# Substitutions in a helical minibinder against a Listeriaceae AraC family regulator

A binder for this AraC family transcriptional regulator from Listeriaceae faced a chemically mixed site, where exposed aromatic rings lay among lysines, small polar side chains and backbone groups. The problem was to cover the nonpolar surface while finding partners for the polar groups that would lose their water. All structures and effects described here were computed, not measured by experiment.

Target sequence: PKKEAATSSKTSGEHKEIKQAIRYIKKNIHRSITLEEVANHVYLSPFYLSKLFKNELNINFINYVNEQKMLYAKEQLEKSDWAVHTIAKNLGFSRASYFCKVFKKEFKMTPKEYRDSLK

Starting binder sequence: MQEEARAEIMAIIGDFLDMMNEIRSQAQQSREQGDPNDRSIRQLMRMFEQAFAEFYRKLAEALRRQQQ

Computed backbone of the complex, before any changes:
Amino acid sequence: PKKEAATSSKTSGEHKEIKQAIRYIKKNIHRSITLEEVANHVYLSPFYLSKLFKNELNINFINYVNEQKMLYAKEQLEKSDWAVHTIAKNLGFSRASYFCKVFKKEFKMTPKEYRDSLK
Amino acid sequence: MQEEARAEIMAIIGDFLDMMNEIRSQAQQSREQGDPNDRSIRQLMRMFEQAFAEFYRKLAEALRRQQQ
């Protein structure tokens, strides 16, 4: 044995790549993010990065990104008076209707309902 | 020995199927967002090609080792 992440055991190298991927996602939360671009950033194939998200975080890549975006959206609903469609656009959602669908799935209410419940 | 080879092959197949599920999820999101352009299709095709190449390579290596 070499110190290599390609073996079936987890190593510090795998920990490094998942953390780098998460940091990249956070820095680029304002736009559409693909598995391919994140994999390229951390010098992995999309195949291997997808496996890392499943094995390390027990969630597929797309759902992870959407969850992170929904946390950001929740914060913006609390701290700003931006329109829902503006928040959606600033998170890379082409359609506000889809944004609202994802938000409701995560928080069990629409973005408008959430903001209304605060004040 | 035979059991180890079977387990390795099953893991390779499982990894391929997991990637197919990821591709399906991205296709679904693209459809839901109304983003049907050539770029999205080319990206999905590239992901599929990479996954299949990786699957084929790992399977071929596993089978080659079994013959030793």
């Amino acid at each position: 044995p070499k110190k290599e992440a390609a073996t079936s055991s987890k190593t510090s190298g795998e920990h490094k790549e998942i953390k780098q991927a998460i940091r990249y996602i956070k820095k680029n939360i304002h736009r559409s993010i693909t598995l391919e671009e994140v994999a390229n950033h951390v010098y992995l194939s999309p195949f291997y990065l997808s496996k890392l998200f499943k094995n390390e975080l027990n969630i597929n890549f797309i759902n992870y990104v959407n969850e992170q975006k929904m946390l950001y959206a929740k914060e913006q609903l609390e701290k700003s008076d931006w329109a829902v469609h503006t928040i959606a656009k600033n998170l890379g959602f082409s359609r506000a209707s889809y944004f609202c669908k994802v938000f409701k799935k995560e928080f069990k209410m629409t973005p408008k309902e959430y903001r209304d419940s605060l004040k | 020995m035979q059991e180890e080879a079977r387990a390795e092959i099953m893991a390779i197949i499982g990894d391929f199927l997991d990637m197919m599920n990821e591709i399906r999820s991205q296709a679904q999101q693209s459809r839901e967002q109304g983003d049907p352009n050539d770029r999205s299709i080319r990206q999905l095709m590239r992901m599929f090609e990479q996954a299949f190449a990786e699957f084929y390579r790992k399977l071929a290596e596993a089978l080659r080792r079994q013959q030793q």

The starting binder, 68 residues long, laid its first helix along the site from target Lys51 to Tyr98, while its second helix lay beside target Glu36 and Phe47. Substitutions always refer to the binder. Each design was made from, and compared with, the best one so far, called the working design.

1. With D15P, the binder was expected to bind less tightly. Binder Asp15, in the first helix, had packed against target Lys51 and formed a salt bridge with it. The variant could not be placed reliably on the target. Proline has neither a charge nor a backbone NH, so it probably both removed the ion pair and disturbed the helix.

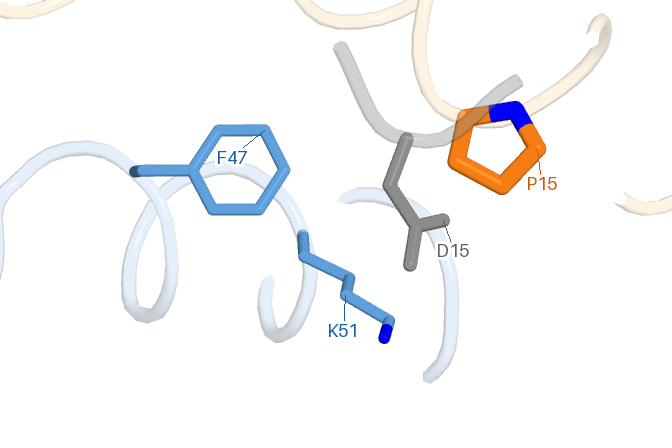
D15P beside target Phe47 and Lys51, with the old side chain in gray, the new one in orange and target residues in blue. The close-ups each come from a single predicted structure, whose polar contacts are dashed; some don't hold up in repeat predictions, and the text doesn't count them.

2. Of the working design and the M19F variant, the better predicted binder was the variant, by a wide margin. Methionine at this first-helix position had rested on target Pro46 and Phe47; phenylalanine kept both contacts and also reached Leu35 and Ser50. Its broad, rigid ring probably filled this largely nonpolar patch more completely. M19F was carried forward.

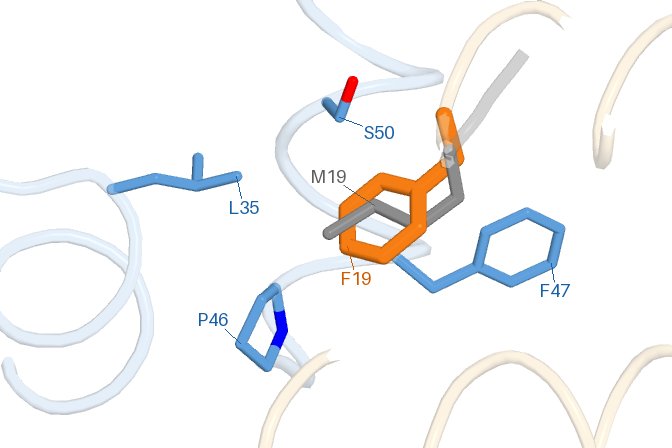
M19F with target Leu35, Pro46, Phe47 and Ser50.

3. Following Q50L, the target was predicted to be bound worse than by the working design. Binder Gln50, in the second helix, had only grazed target Ser45 and Pro46, and leucine found no lasting contact. A backbone hydrogen bond from binder Glu32 to target Arg95 also disappeared. The added nonpolar surface apparently gained nothing in this setting.

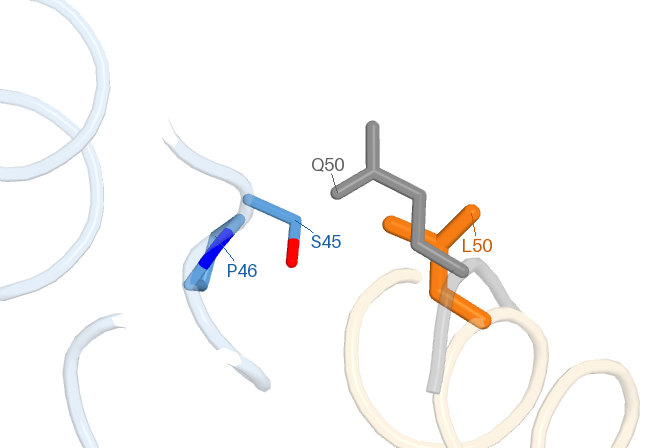
Q50L near target Ser45 and Pro46.

4. Under E22Q/A51L, the modeled interface became much weaker. Binder Glu22 had hydrogen-bonded to target Ser50 and to the backbone of Phe61 and Ile62. Glutamine lost the Ile62 bond and much of the surrounding packing, plausibly because an amide cannot match a carboxylate as an acceptor for neighboring backbone NH groups. Binder Leu51 lay against target Phe47, as alanine had, but its extra bulk may also have contributed.

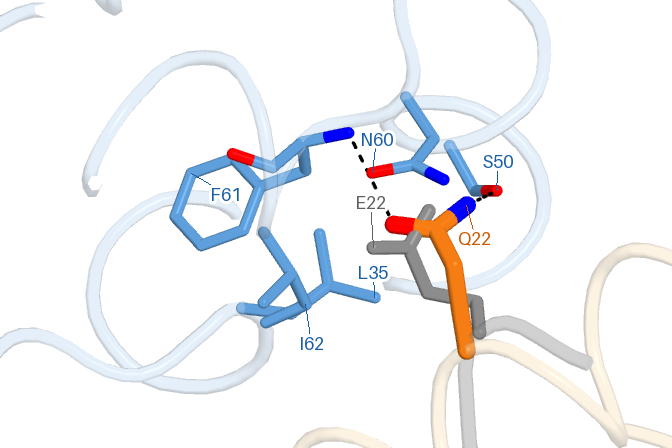
E22Q with target Leu35, Ser50, Asn60, Phe61 and Ile62.

5. The modeled complex suggested that I13L/Q29H left binding essentially unchanged. Binder position 13 made no persistent target contact with either side chain. At position 29, histidine kept glutamine's packing and hydrogen bond with target Tyr98, and traded a hydrogen bond to Asn66 for packing on Ile62. The exchange appeared roughly even, and the pair was not retained.

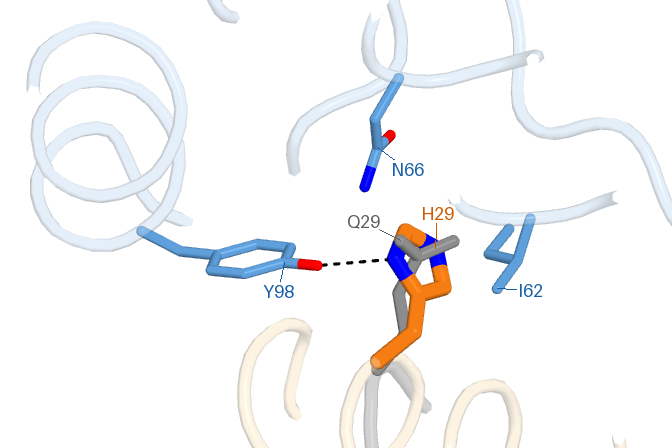
Q29H with target Ile62, Asn66 and Tyr98.

6. With K58Q, the binder was expected to bind about as tightly as before. Binder Lys58, in the second helix, had placed its positive charge near target Lys51, whereas the neutral glutamine merely brushed Phe47. Any repulsion was probably small, since exposed lysines can bend apart. The working design stayed as it was.

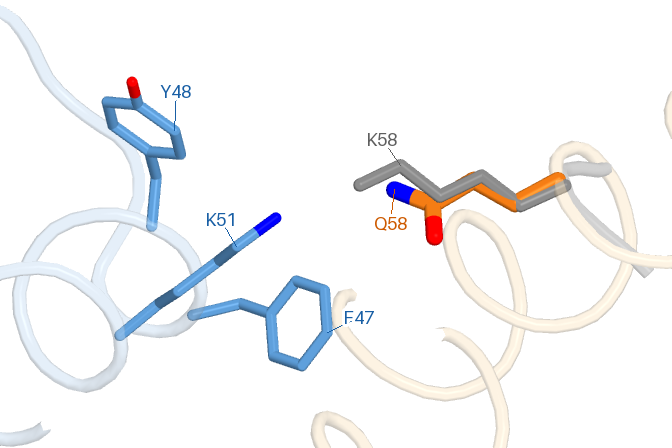
K58Q near target Phe47, Tyr48 and Lys51.

7. Between the working design and the M47V variant, neither was clearly the better predicted binder. Binder Met47, in the second helix, had packed on target Leu35 and Pro46; the shorter, branched valine packed on Glu36 and Pro46. Small gains and losses elsewhere seemed to balance, and methionine was kept.

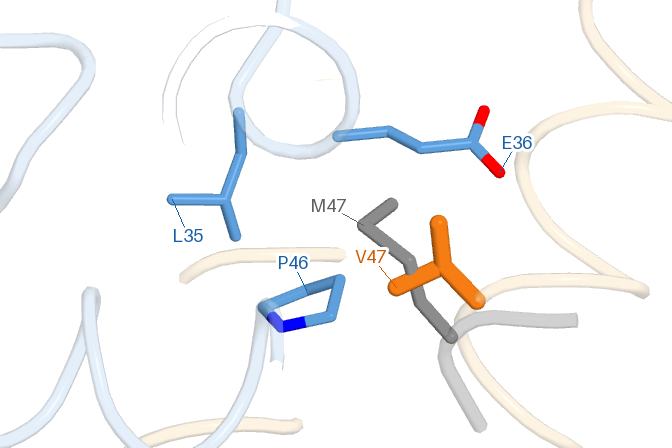
M47V with target Leu35, Glu36 and Pro46.

8. Following E22A/Q43S/K58H, binding was predicted to be worse than with the working design. Alanine at binder position 22 lost all of the glutamate's hydrogen bonds and scarcely reached target Ser50. Binder Ser43 gained a hydrogen bond to target Glu36, while binder His58 made no stable contact. Loss of the carboxylate was the likeliest cause, although it was not tested alone.

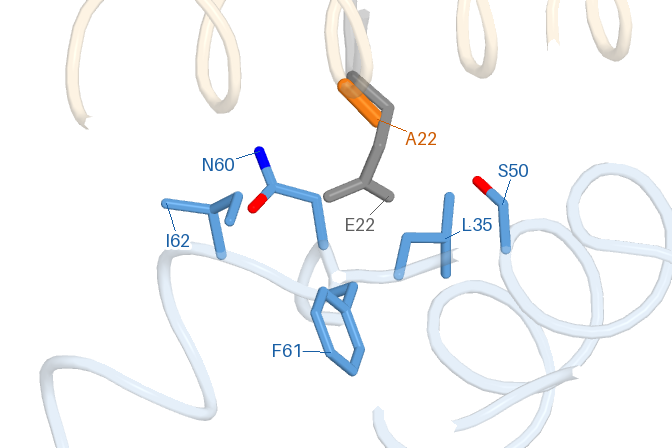
E22A with target Leu35, Ser50, Asn60, Phe61 and Ile62.

9. Under D18N/D35E/Q50L, the predicted interface became stronger. Binder Asp18, in the first helix, had by now only slight contact with target Lys54; asparagine packed against that lysine and hydrogen-bonded to Ser50. Binder Glu35, in a loop, stayed as marginal to target Ser94 as aspartate had been. Binder Leu50, unfavorable alone in design 3, now lay on target Pro46 and Phe47, which suggested that its value depended on the accompanying changes. No single substitution could be credited, and all three were carried forward.

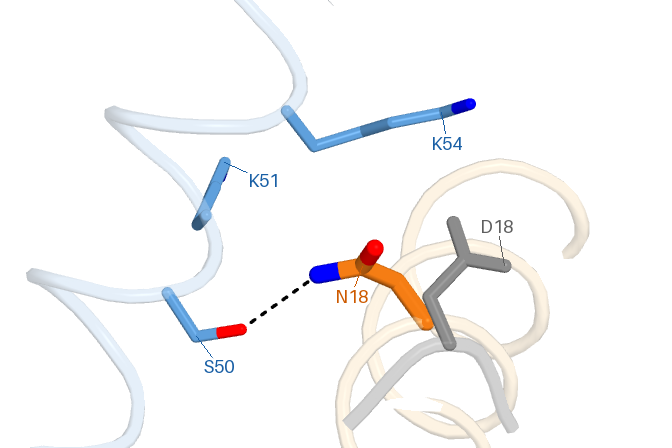
D18N with target Ser50, Lys51 and Lys54.

10. The modeled complex suggested that D15L/Q33E greatly loosened binding. Leucine at binder position 15 still packed on target Phe47 and Lys51 but could not form the salt bridge. At position 33, glutamine had hydrogen-bonded to the target loop at Ser94 and Arg95 and packed on Phe93 and Tyr98. Glutamate lost those bonds and the Phe93 contact, perhaps because its side chain cannot donate to backbone carbonyls. Either change could have been costly.

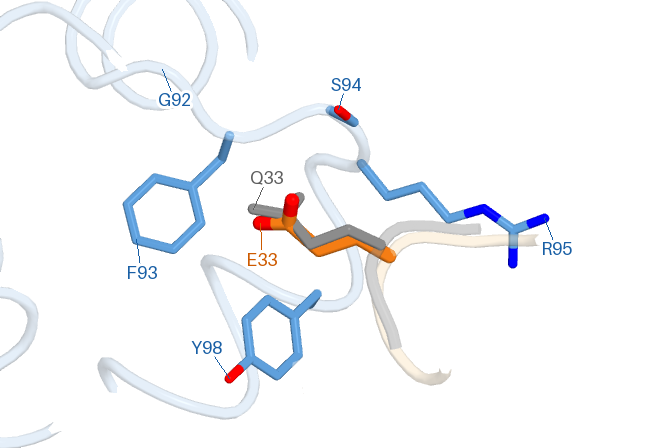
Q33E with target Gly92, Phe93, Ser94, Arg95 and Tyr98.

11. With E22R/S25L/K58R, the binder was expected to bind far less tightly. In the working design, binder Ser25 hydrogen-bonded to target Asn60, and binder Lys58 to target Tyr48. The variant had no dependable placement, so its contacts could not be assessed. Arginine at position 22 probably brought a bulky donor to a site suited to an acceptor, and leucine at position 25 lacked serine's hydroxyl.

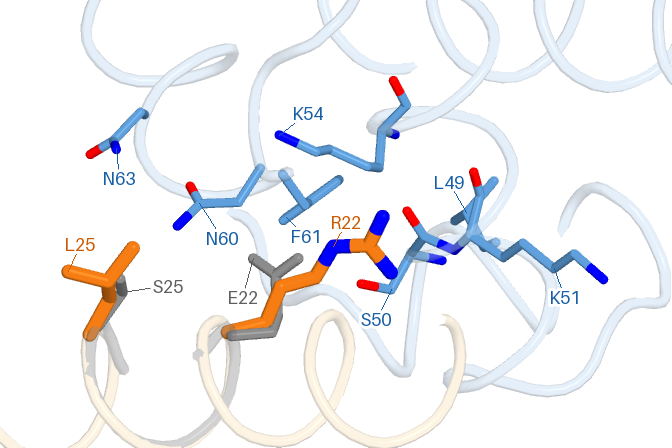
E22R and S25L, laid onto the earlier design's pose, with target Ser50, Lys54, Asn60 and Phe61 among the residues drawn.

12. Of the working design and the Q33T variant, the better predicted binder was the working design. Threonine still touched target Tyr98, and its backbone bonded to Arg95, but the hydrogen bonds to Ser94 and the packing on Phe93 were gone. Taken with design 10, this suggested that the target loop called for both the reach and the amide of glutamine.

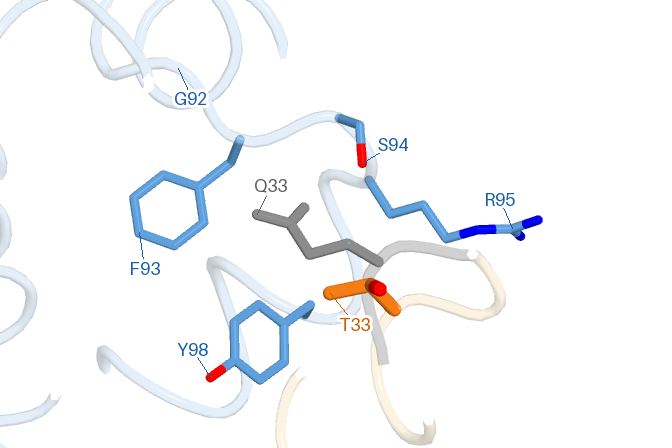
Q33T with target Gly92, Phe93, Ser94, Arg95 and Tyr98.

13. Following N21D/E32D/R57D, the target was predicted to be bound much worse. Binder Asp32 still packed on target Tyr98 but, being one methylene shorter than glutamate, apparently could not reach Lys101 to keep the salt bridge. Binder Asp21 gained a hydrogen bond to target Asn60, while position 57 lost a faint contact with target Tyr48. Binder Leu50 also came away from target Pro46 and Phe47, so the salt bridge may have been only part of the cost.

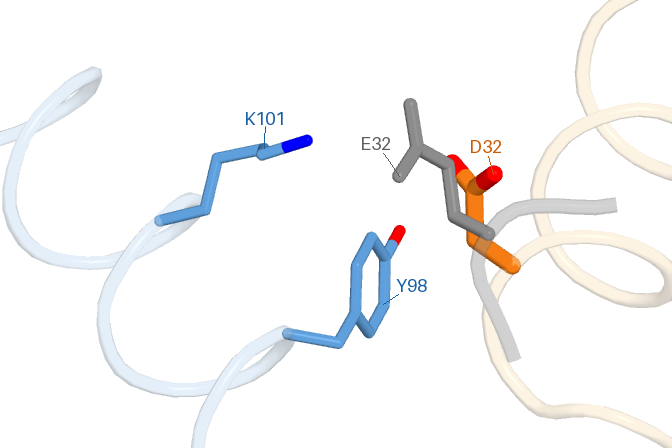
E32D with target Tyr98 and Lys101.

14. Under F19Y/Q43N, the computed interface became weaker. Tyrosine at binder position 19 packed on target Pro46, Phe47 and Ser50, as phenylalanine had. Binder position 43 lost its slight contact with target Thr34 and Glu36, and binder Leu50 again lost its packing. The added hydroxyl may have been poorly accommodated in the nonpolar patch, but the contacts did not settle which substitution was responsible.

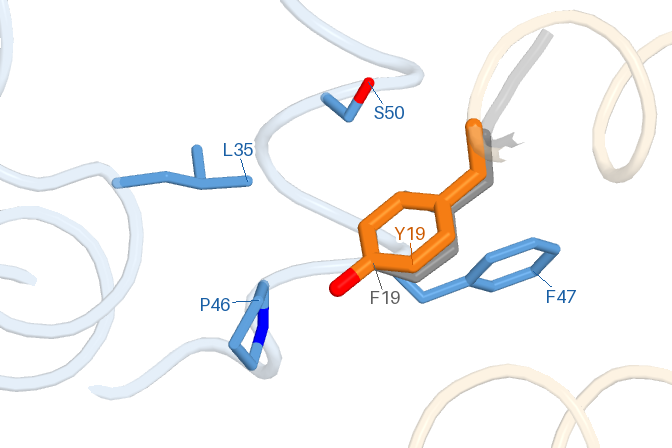
F19Y with target Leu35, Pro46, Phe47 and Ser50.

15. The modeled complex suggested that Q29H/K58Q tightened binding. Binder His29 gave up the hydrogen bond to target Asn66 but packed on Ile62 and Tyr98 and hydrogen-bonded to the tyrosine. Binder Gln58 lost lysine's contacts with target Tyr48, and binder Gln33 exchanged several loop hydrogen bonds for one to the backbone of target Gly92. Neither substitution had brought a gain in designs 5 and 6, so the benefit presumably depended on their pairing or on the changes from design 9. Both were carried forward.

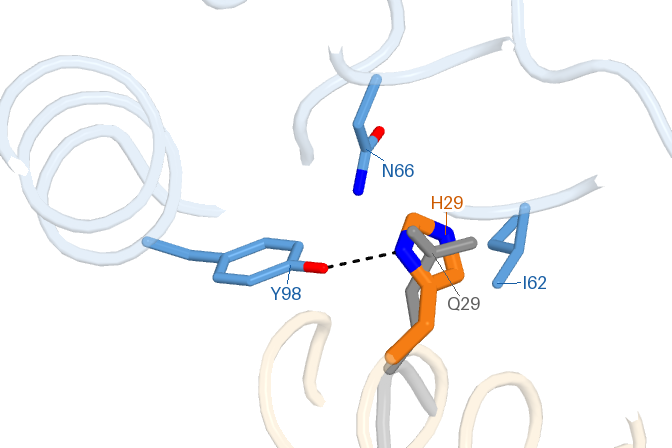
Q29H with target Ile62, Asn66 and Tyr98.

16. With A7R/N21D, the binder was expected to bind about as tightly as the working design. Binder position 7 stayed clear of the target, and Asp21 again turned a glancing contact with target Asn60 into a hydrogen bond. Such a peripheral bond may only have replaced one to water. The result also made N21D an unlikely cause of the loss in design 13. The pair was not retained.

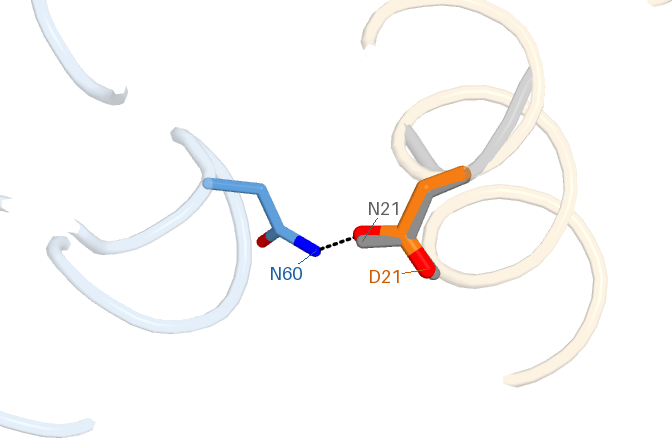
N21D beside target Asn60.

17. Of the working design and the E22S/R31V variant, the working design was predicted to bind better. Serine at binder position 22 kept the hydrogen bond to target Ser50 but lost those to the backbone of Phe61 and Ile62, and binder Phe19 slipped off target Leu35. Binder position 31 only skimmed target Arg95 before and after. The loss most likely arose because serine was too short to stand in for glutamate.

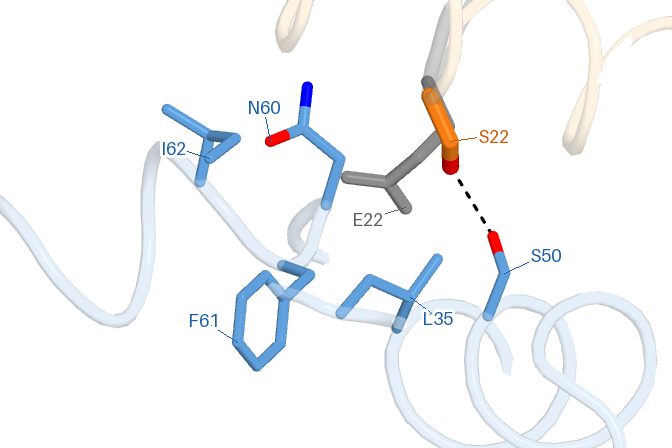
E22S with target Leu35, Ser50, Asn60, Phe61 and Ile62.

The best design overall was design 15, which carried D18N/M19F/Q29H/D35E/Q50L/K58Q. It had a confidently modeled interface and was predicted to bind far better than the starting binder.

Final binder sequence: MQEEARAEIMAIIGDFLNFMNEIRSQAQHSREQGEPNDRSIRQLMRMFELAFAEFYRQLAEALRRQQQ

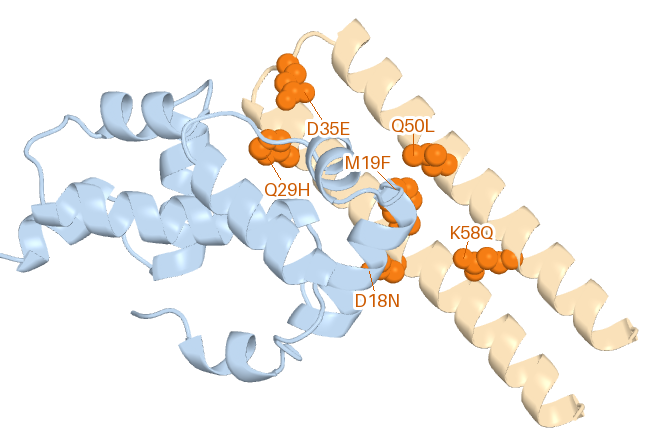
The final complex, with the target in pale blue, the binder in pale orange and the side chains that differ from the start as orange spheres.

The predictions favored an interface carried mainly by the binder's first helix. The clearest preferences, each tested alone, were for phenylalanine at position 19, over target Leu35, Pro46 and Phe47, and for glutamine at position 33, against the target loop around Ser94. Glutamate at position 22 appeared to anchor the binder to target Ser50 and the backbone of Phe61 and Ile62; every design that replaced it fared worse, though always with other substitutions present. Acidic residues were favored opposite the target's lysines, with binder Asp15 facing Lys51 and the longer Glu32 reaching Lys101. Binder Asn18, His29, Leu50 and Gln58 were favored only in combination.

The models argued against proline at position 15 and, less directly, against removing or shortening the salt-bridging side chains, adding a hydroxyl to the ring at position 19, or placing a short, neutral or positive residue at position 22.